Engineer: Which surface of lactoylglutathione lyase does this minibinder cover?

Target: MKMKYTILYVNDVEASIHFYQHVLGFPIKLRVESYVEFDTGDVTLSINSRQDVKEALGLPVPEANQASHTFEIGFVVDDVEQTIASMKKKGVSIIKEPAKKPWGQTVAYVSDPDGHFIEICDAVS

Starting binder: SASEELARALREAARRLREAARRSPEAFERVIERSFERLAEKRRSLGGGDVSEESLRFAMGSVVVRARRRAFPGAEFDLDSLRRFF

Co-folded model of the target and the binder:
Amino acid sequence: MKMKYTILYVNDVEASIHFYQHVLGFPIKLRVESYVEFDTGDVTLSINSRQDVKEALGLPVPEANQASHTFEIGFVVDDVEQTIASMKKKGVSIIKEPAKKPWGQTVAYVSDPDGHFIEICDAVS
Amino acid sequence: SASEELARALREAARRLREAARRSPEAFERVIERSFERLAEKRRSLGGGDVSEESLRFAMGSVVVRARRRAFPGAEFDLDSLRRFF
Repeated sequence: MKMKYTILYVNDVEASIHFYQHVLGFPIKLRVESYVEFDTGDVTLSINSRQDVKEALGLPVPEANQASHTFEIGFVVDDVEQTIASMKKKGVSIIKEPAKKPWGQTVAYVSDPDGHFIEICDAVS
Repeated sequence: SASEELARALREAARRLREAARRSPEAFERVIERSFERLAEKRRSLGGGDVSEESLRFAMGSVVVRARRRAFPGAEFDLDSLRRFF
């Protein structure tokens, strides 16, 4: 068994493309209609329209203002402070400012357009 | 690249679905089935590459739903029969 995909259901596909491609810097690997895959390594991060997923799969996908806050997606960067400063200039919502943890890692949290929690951290030296 | 070839094939499937929808719901469903077969063959001919079978299925879900929504607004298309493809 291998984890191959994480698919985010999003309200505004163009806003999410802007966030994941242009703010986070992941190239688009595939884009057809509302389905978009980003080049994020062994596990593919992708997005799809909430409306399209509800129709195609019959899943009870909530409205954008009812997004779940029960998971997060983490990304490792070289410089957390610099990454967060850049995101602020681009208008990204900062949930938690960079803070150094007792084990030596710097961690911050931002929100994507749907309110998904995004952890930005560095590697523990 | 394989990704560009498969994206083009997926957009062609969208066009064929829109055309089939003008004929009948039955024609629409037959084109869905043929499109999956054509895409699977196209992917194999390109060596698989960086686009998986699962990626094609997810992309086709969006293609089918949008074509259906445009062609059959308010009319009931059996969603359970549509879901058998995904």

Analyst: It covers a patch of strands, including target Y5, I7, V32, Y35 and N48, and an adjacent helix carrying D52, E55 and L57. The binder's third helix supplies most of the contacts. All structures and changes in binding here are computed, not measured.

Engineer: The first trial combines A14V, G61R, S62P and R66M. Would the complex be more or less stable?

Analyst: Less stable, by prediction, with no reliable placement of the binder. Binder S62 hydrogen-bonds to target S34 and N48, and binder R66 forms a salt bridge with target D52. Neither replacement can do the same, though four simultaneous mutations leave the cause open.

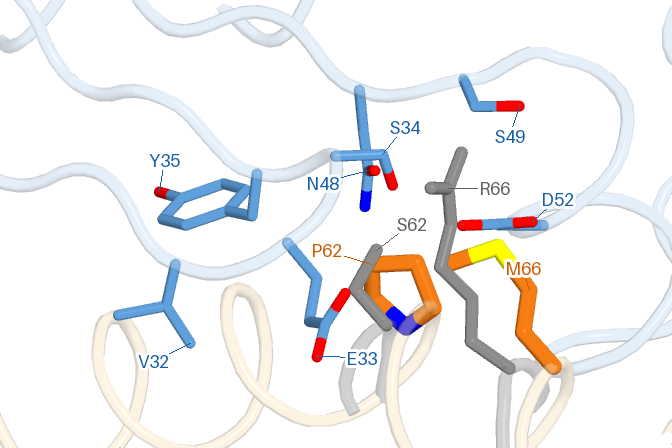
R66M and S62P on the parent's pose near target S34, N48 and D52, with old side chains gray, new ones orange and target residues blue. Here and below, any dashes link polar atoms that lie close in one sampled model; the text counts only contacts that most of the models share.

Engineer: Should A59P bind worse than the parent?

Analyst: Yes, it is predicted to, and its pose is uncertain. Binder A59 only grazes target L30, V32 and Y35, but proline lacks the backbone NH a helix needs and may distort this central one.

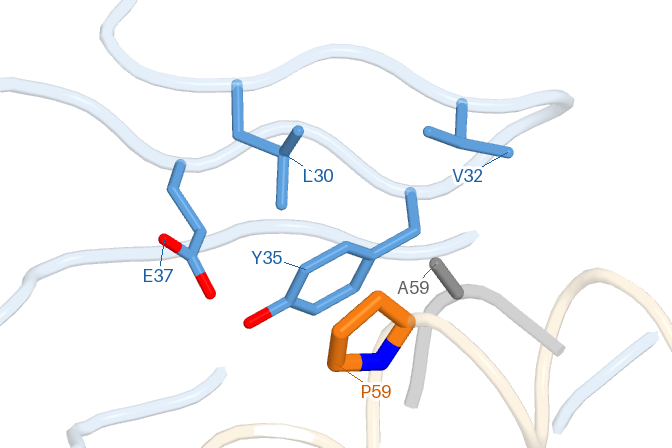
A59P beside target L30, V32 and Y35.

Engineer: I only want improvements. Does A7T qualify?

Analyst: It does: predicted binding rises, and this becomes the parent. In the first helix, threonine keeps alanine's light contact with target L30 and V32 and adds R31. Binder R11 gains a hydrogen bond to the target's R31 backbone, and binder V51 packs against target L30, so the benefit may be indirect.

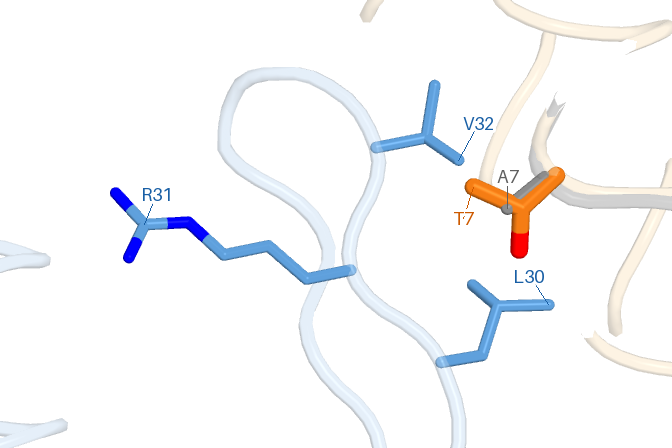
A7T beside target L30, R31 and V32.

Engineer: What does A59Y do to stability?

Analyst: The modelled complex is far less stable, with no dependable pose. The binder's alanine lies close to target V32 and Y35, probably leaving too little room for a ring.

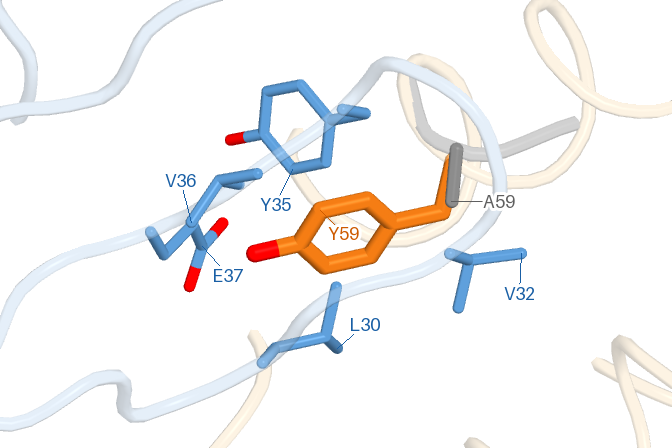
A59Y on the parent's pose near target V32 and Y35.

Engineer: Would D50N, E54Y, R83E and F86H together weaken binding?

Analyst: Yes, in the prediction, which cannot settle the binder's position. In the parent, binder R83 hydrogen-bonds to the target's E55 backbone and binder F86 rests on target A56. An acid near E55 and a more polar ring may suit that helix poorly, but no mutation is isolated.

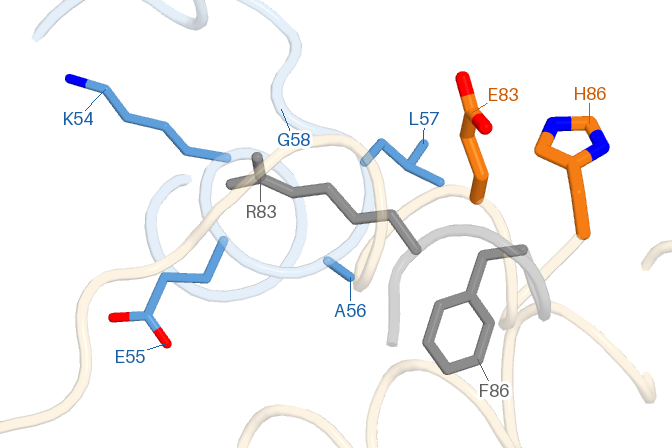
R83E and F86H on the parent's pose near target E55, A56 and L57.

Engineer: Does the set S3A, L10Y, R43H and G61A earn a place?

Analyst: It does; computed binding improves and all four carry forward. Binder A3 loses serine's hydrogen bond to the target's K29 backbone, Y10 covers target V32 as leucine did, and H43 has no lasting contact. Binder A61 brushes target L57, while binder F58 gains packing there and a backbone hydrogen bond to target N48. The new R11 and V51 contacts disappear, as does F58's with target Y5. Alanine may steady the helix better than glycine, but the credit belongs to the group.

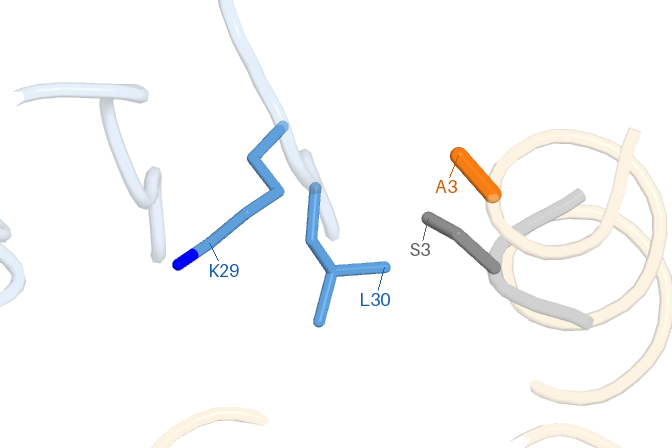
S3A beside target K29 and L30.

Engineer: More or less stable with S52N, A59L, A61S and F86M?

Analyst: Predicted to be far less stable, without a trustworthy pose. Binder S52 hydrogen-bonds to target Y5, and binder A59 now sits against target V32. Crowding by leucine would fit the other substitutions at 59, though the accompanying mutations could contribute.

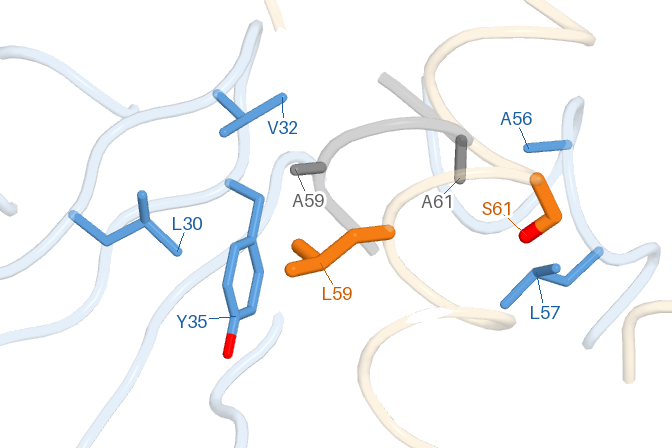
A59L and A61S near target V32, Y35, A56 and L57.

Engineer: Should R69H bind worse?

Analyst: Yes, worse than the parent in the model. Binder R69 packs against target Q51 and forms salt bridges with D52 and E55. Histidine keeps only packing and a hydrogen bond with E55. Shorter and mostly neutral, it probably cannot serve both acids.

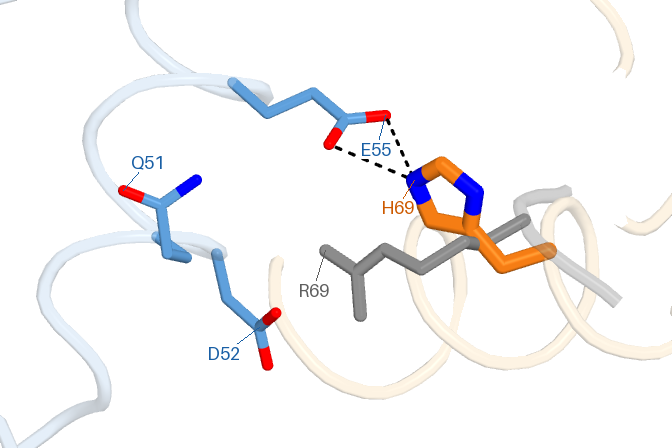
R69H near target Q51, D52 and E55.

Engineer: Do Y10L, F58R, A61R and S62I make the cut?

Analyst: No, predicted binding falls sharply and the pose is unresolved. Binder F58 lies against target I7, Y35 and L57, a plausibly awkward place for a charge. Isoleucine also cannot reproduce binder S62's hydrogen bonds, now to target S34 and D52. Either could matter.

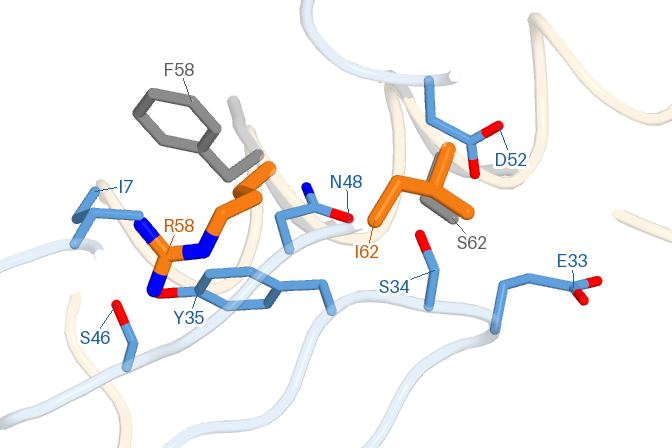
F58R and S62I on the parent's pose near target I7, S34, Y35 and D52.

Engineer: How stable is the complex with A59L, V63Y, V65R and R68H?

Analyst: Much less stable, by prediction, and no clear pose emerges. Three side chains grow where the binder meets target V32, E33 and the D52 helix, which suggests crowding. Binder R68, salt-bridged to target E55, is replaced too.

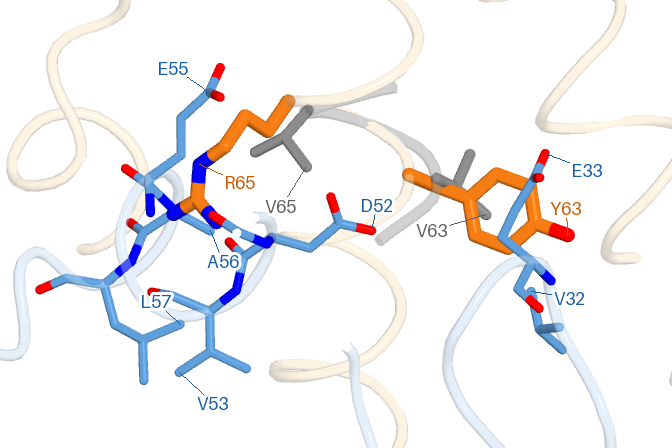
V65R and V63Y on the parent's pose near target V32, E33, D52 and E55.

Engineer: Is F58V alone worse than the parent?

Analyst: Yes, far worse in computed binding. Valine keeps the packing with target I7 and Y35 and the backbone hydrogen bond to N48, but no longer reaches L57. That gap, or valine's poor fit to helices, may contribute. Binder S55 gains packing on target Y5 without making up the loss.

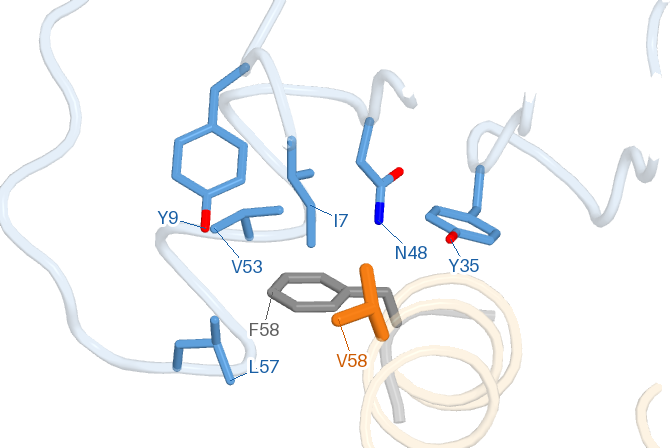
F58V near target I7, Y35, N48 and L57.

Engineer: Does S62F qualify?

Analyst: It doesn't; expected binding drops steeply, and the binder cannot be placed reliably. Phenylalanine removes the hydroxyl that bonds to target S34 and D52, and probably overfills this small polar site.

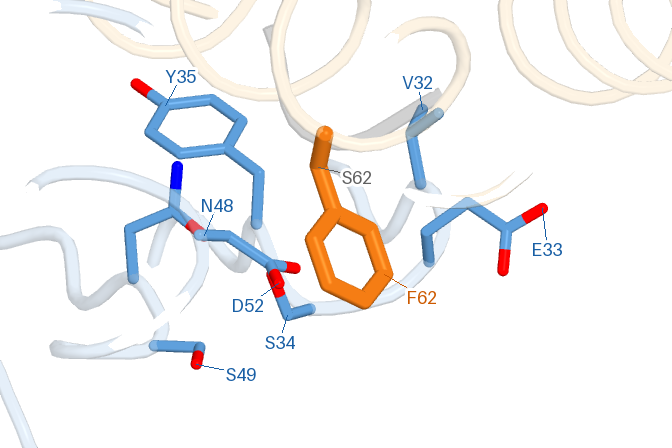
S62F on the parent's pose near target S34, N48 and D52.

Engineer: Would E54F make the complex more or less stable?

Analyst: More stable, the prediction says, so it joins the parent. The binder's glutamate packs against target Y5; phenylalanine keeps that contact and extends to I7. A nonpolar ring likely suits those side chains better than an acid does.

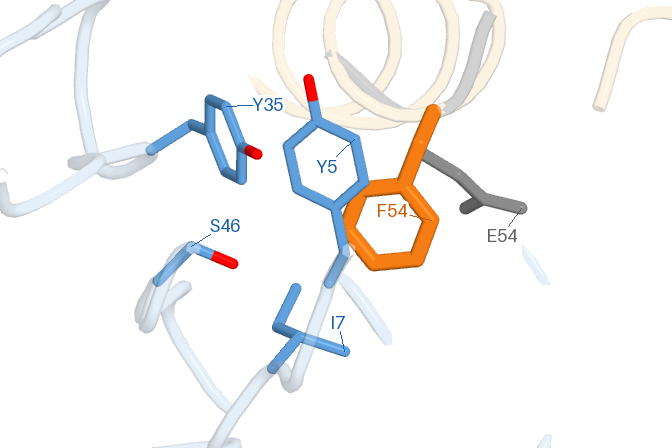
E54F near target Y5, I7 and Y35.

Engineer: Should F54R, F58I, V63Y and F86V bind worse?

Analyst: Yes, the predicted loss is large, and the pose is doubtful. Three binder rings go at once: F54 from target Y5 and I7, F58 from I7, Y35 and L57, and F86 from A56 and L57. Lost nonpolar packing is a plausible cause.

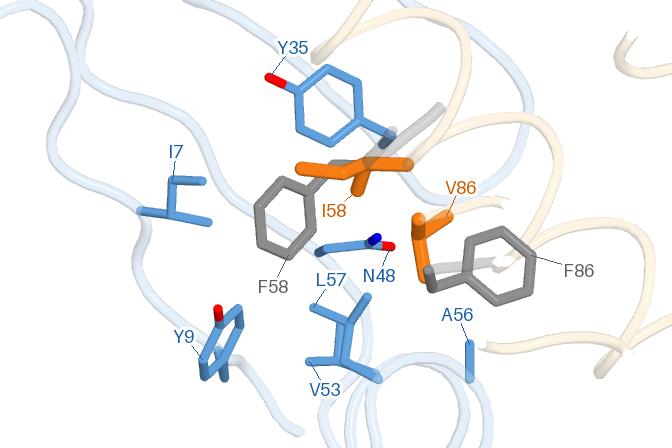
F58I and F86V near target I7, Y35, A56 and L57.

Engineer: Is the combination A3S, F54R, R69L and L79R worth keeping?

Analyst: No, modelled binding is far weaker. Binder R54 retains target Y5 but loses I7, and binder L69 gives up both salt bridges, merely brushing target E55. Binder S55 and R83 also lose hydrogen bonds. The single mutations at 54 and 69 make those positions the likeliest causes.

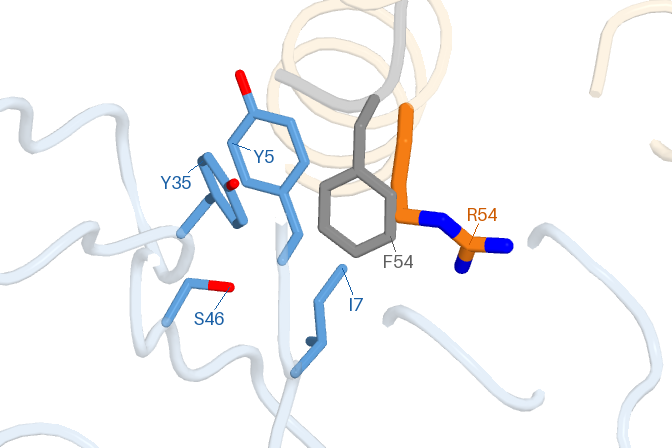
F54R near target Y5, I7 and Y35.

Engineer: And stability with A3S, F58N, V65A and R66K?

Analyst: Predicted to rise, making this the parent. Binder S3 regains its hydrogen bond to the target's K29 backbone. Binder N58 keeps target I7, Y35 and the backbone bond to N48, while binder R57 and A61 take up packing on target L57. Binder A65 retains only target D52, and K66 packs against E33 and D52 without the salt bridge. Binder S62's hydrogen bonds also rearrange. The contacts don't readily explain the gain, or why asparagine is tolerated here when valine alone is so costly.

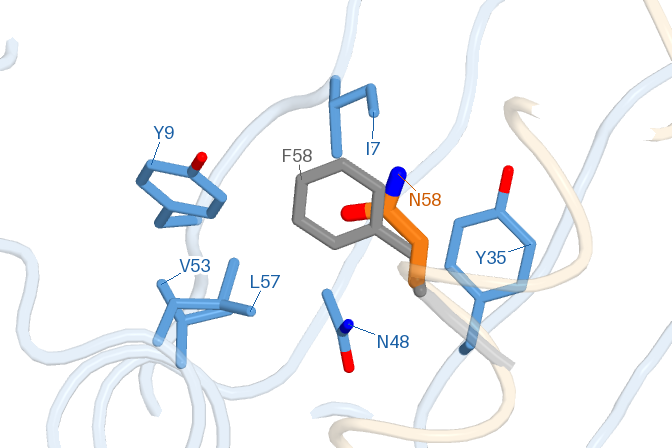
F58N near target I7, Y35, N48 and L57.

Engineer: Would Y10L, S62V, A65V and K66E bind worse?

Analyst: Yes, far worse by prediction, with no convincing pose. Y10L and A65V restore starting residues. Binder V62 cannot replace serine's hydrogen bonds to target S34 and D52, and binder E66 would face the target's acidic E33 and D52, so those two are the stronger suspects.

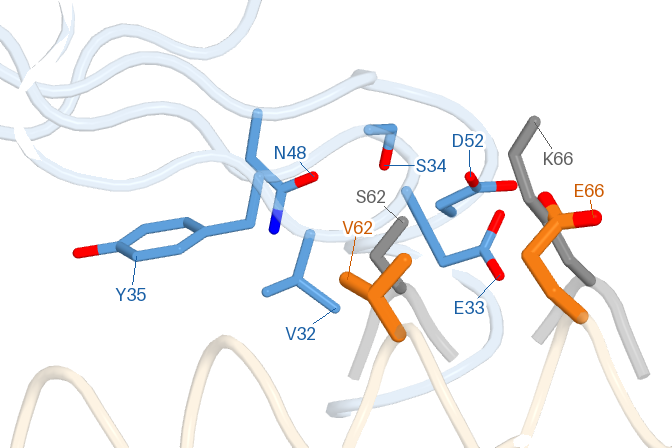
S62V and K66E near target E33, S34 and D52.

Engineer: Which design is best overall?

Analyst: The one carrying A7T, L10Y, R43H, E54F, F58N, G61A, V65A and R66K. It is predicted to bind far better than the start, with a confidently modelled interface.

Its sequence: SASEELTRAYREAARRLREAARRSPEAFERVIERSFERLAEKHRSLGGGDVSEFSLRNAMASVVAKARRRAFPGAEFDLDSLRRFF

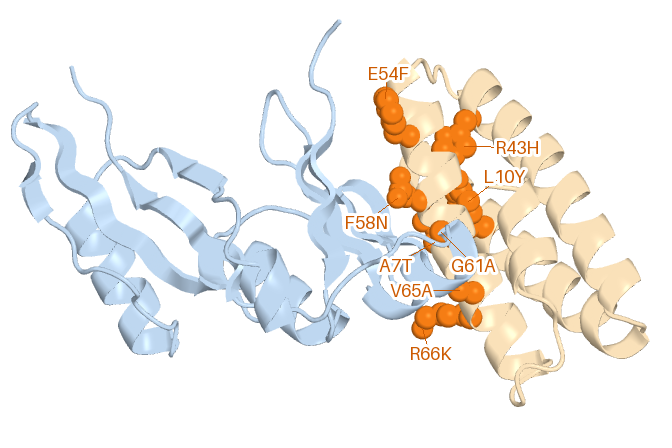
The final complex, with the target pale blue, the binder pale orange and side chains that differ from the start as orange spheres.

Engineer: So what does this target want from a binder?

Analyst: The predictions favor a third helix with phenylalanine at 54 over target Y5, alanine at 59 against target V32, and serines at 55 and 62 to hydrogen-bond with target Y5 and E37, and S34 and D52, respectively. Binder position 58 packs against target I7 and Y35, as phenylalanine or, alongside its companion mutations, asparagine.

Facing the target's acidic D52 and E55, they favor arginine at binder 69, and the best design also has basic residues at 66 and 68. Binder R83 and F86 cover target A56 and L57, though neither is tested alone.

They disfavor proline or bulk at 59, valine at 58, a large nonpolar group at 62 and loss of the charge at 69. An acid at 66 looks unpromising too, but that evidence comes only from a combination.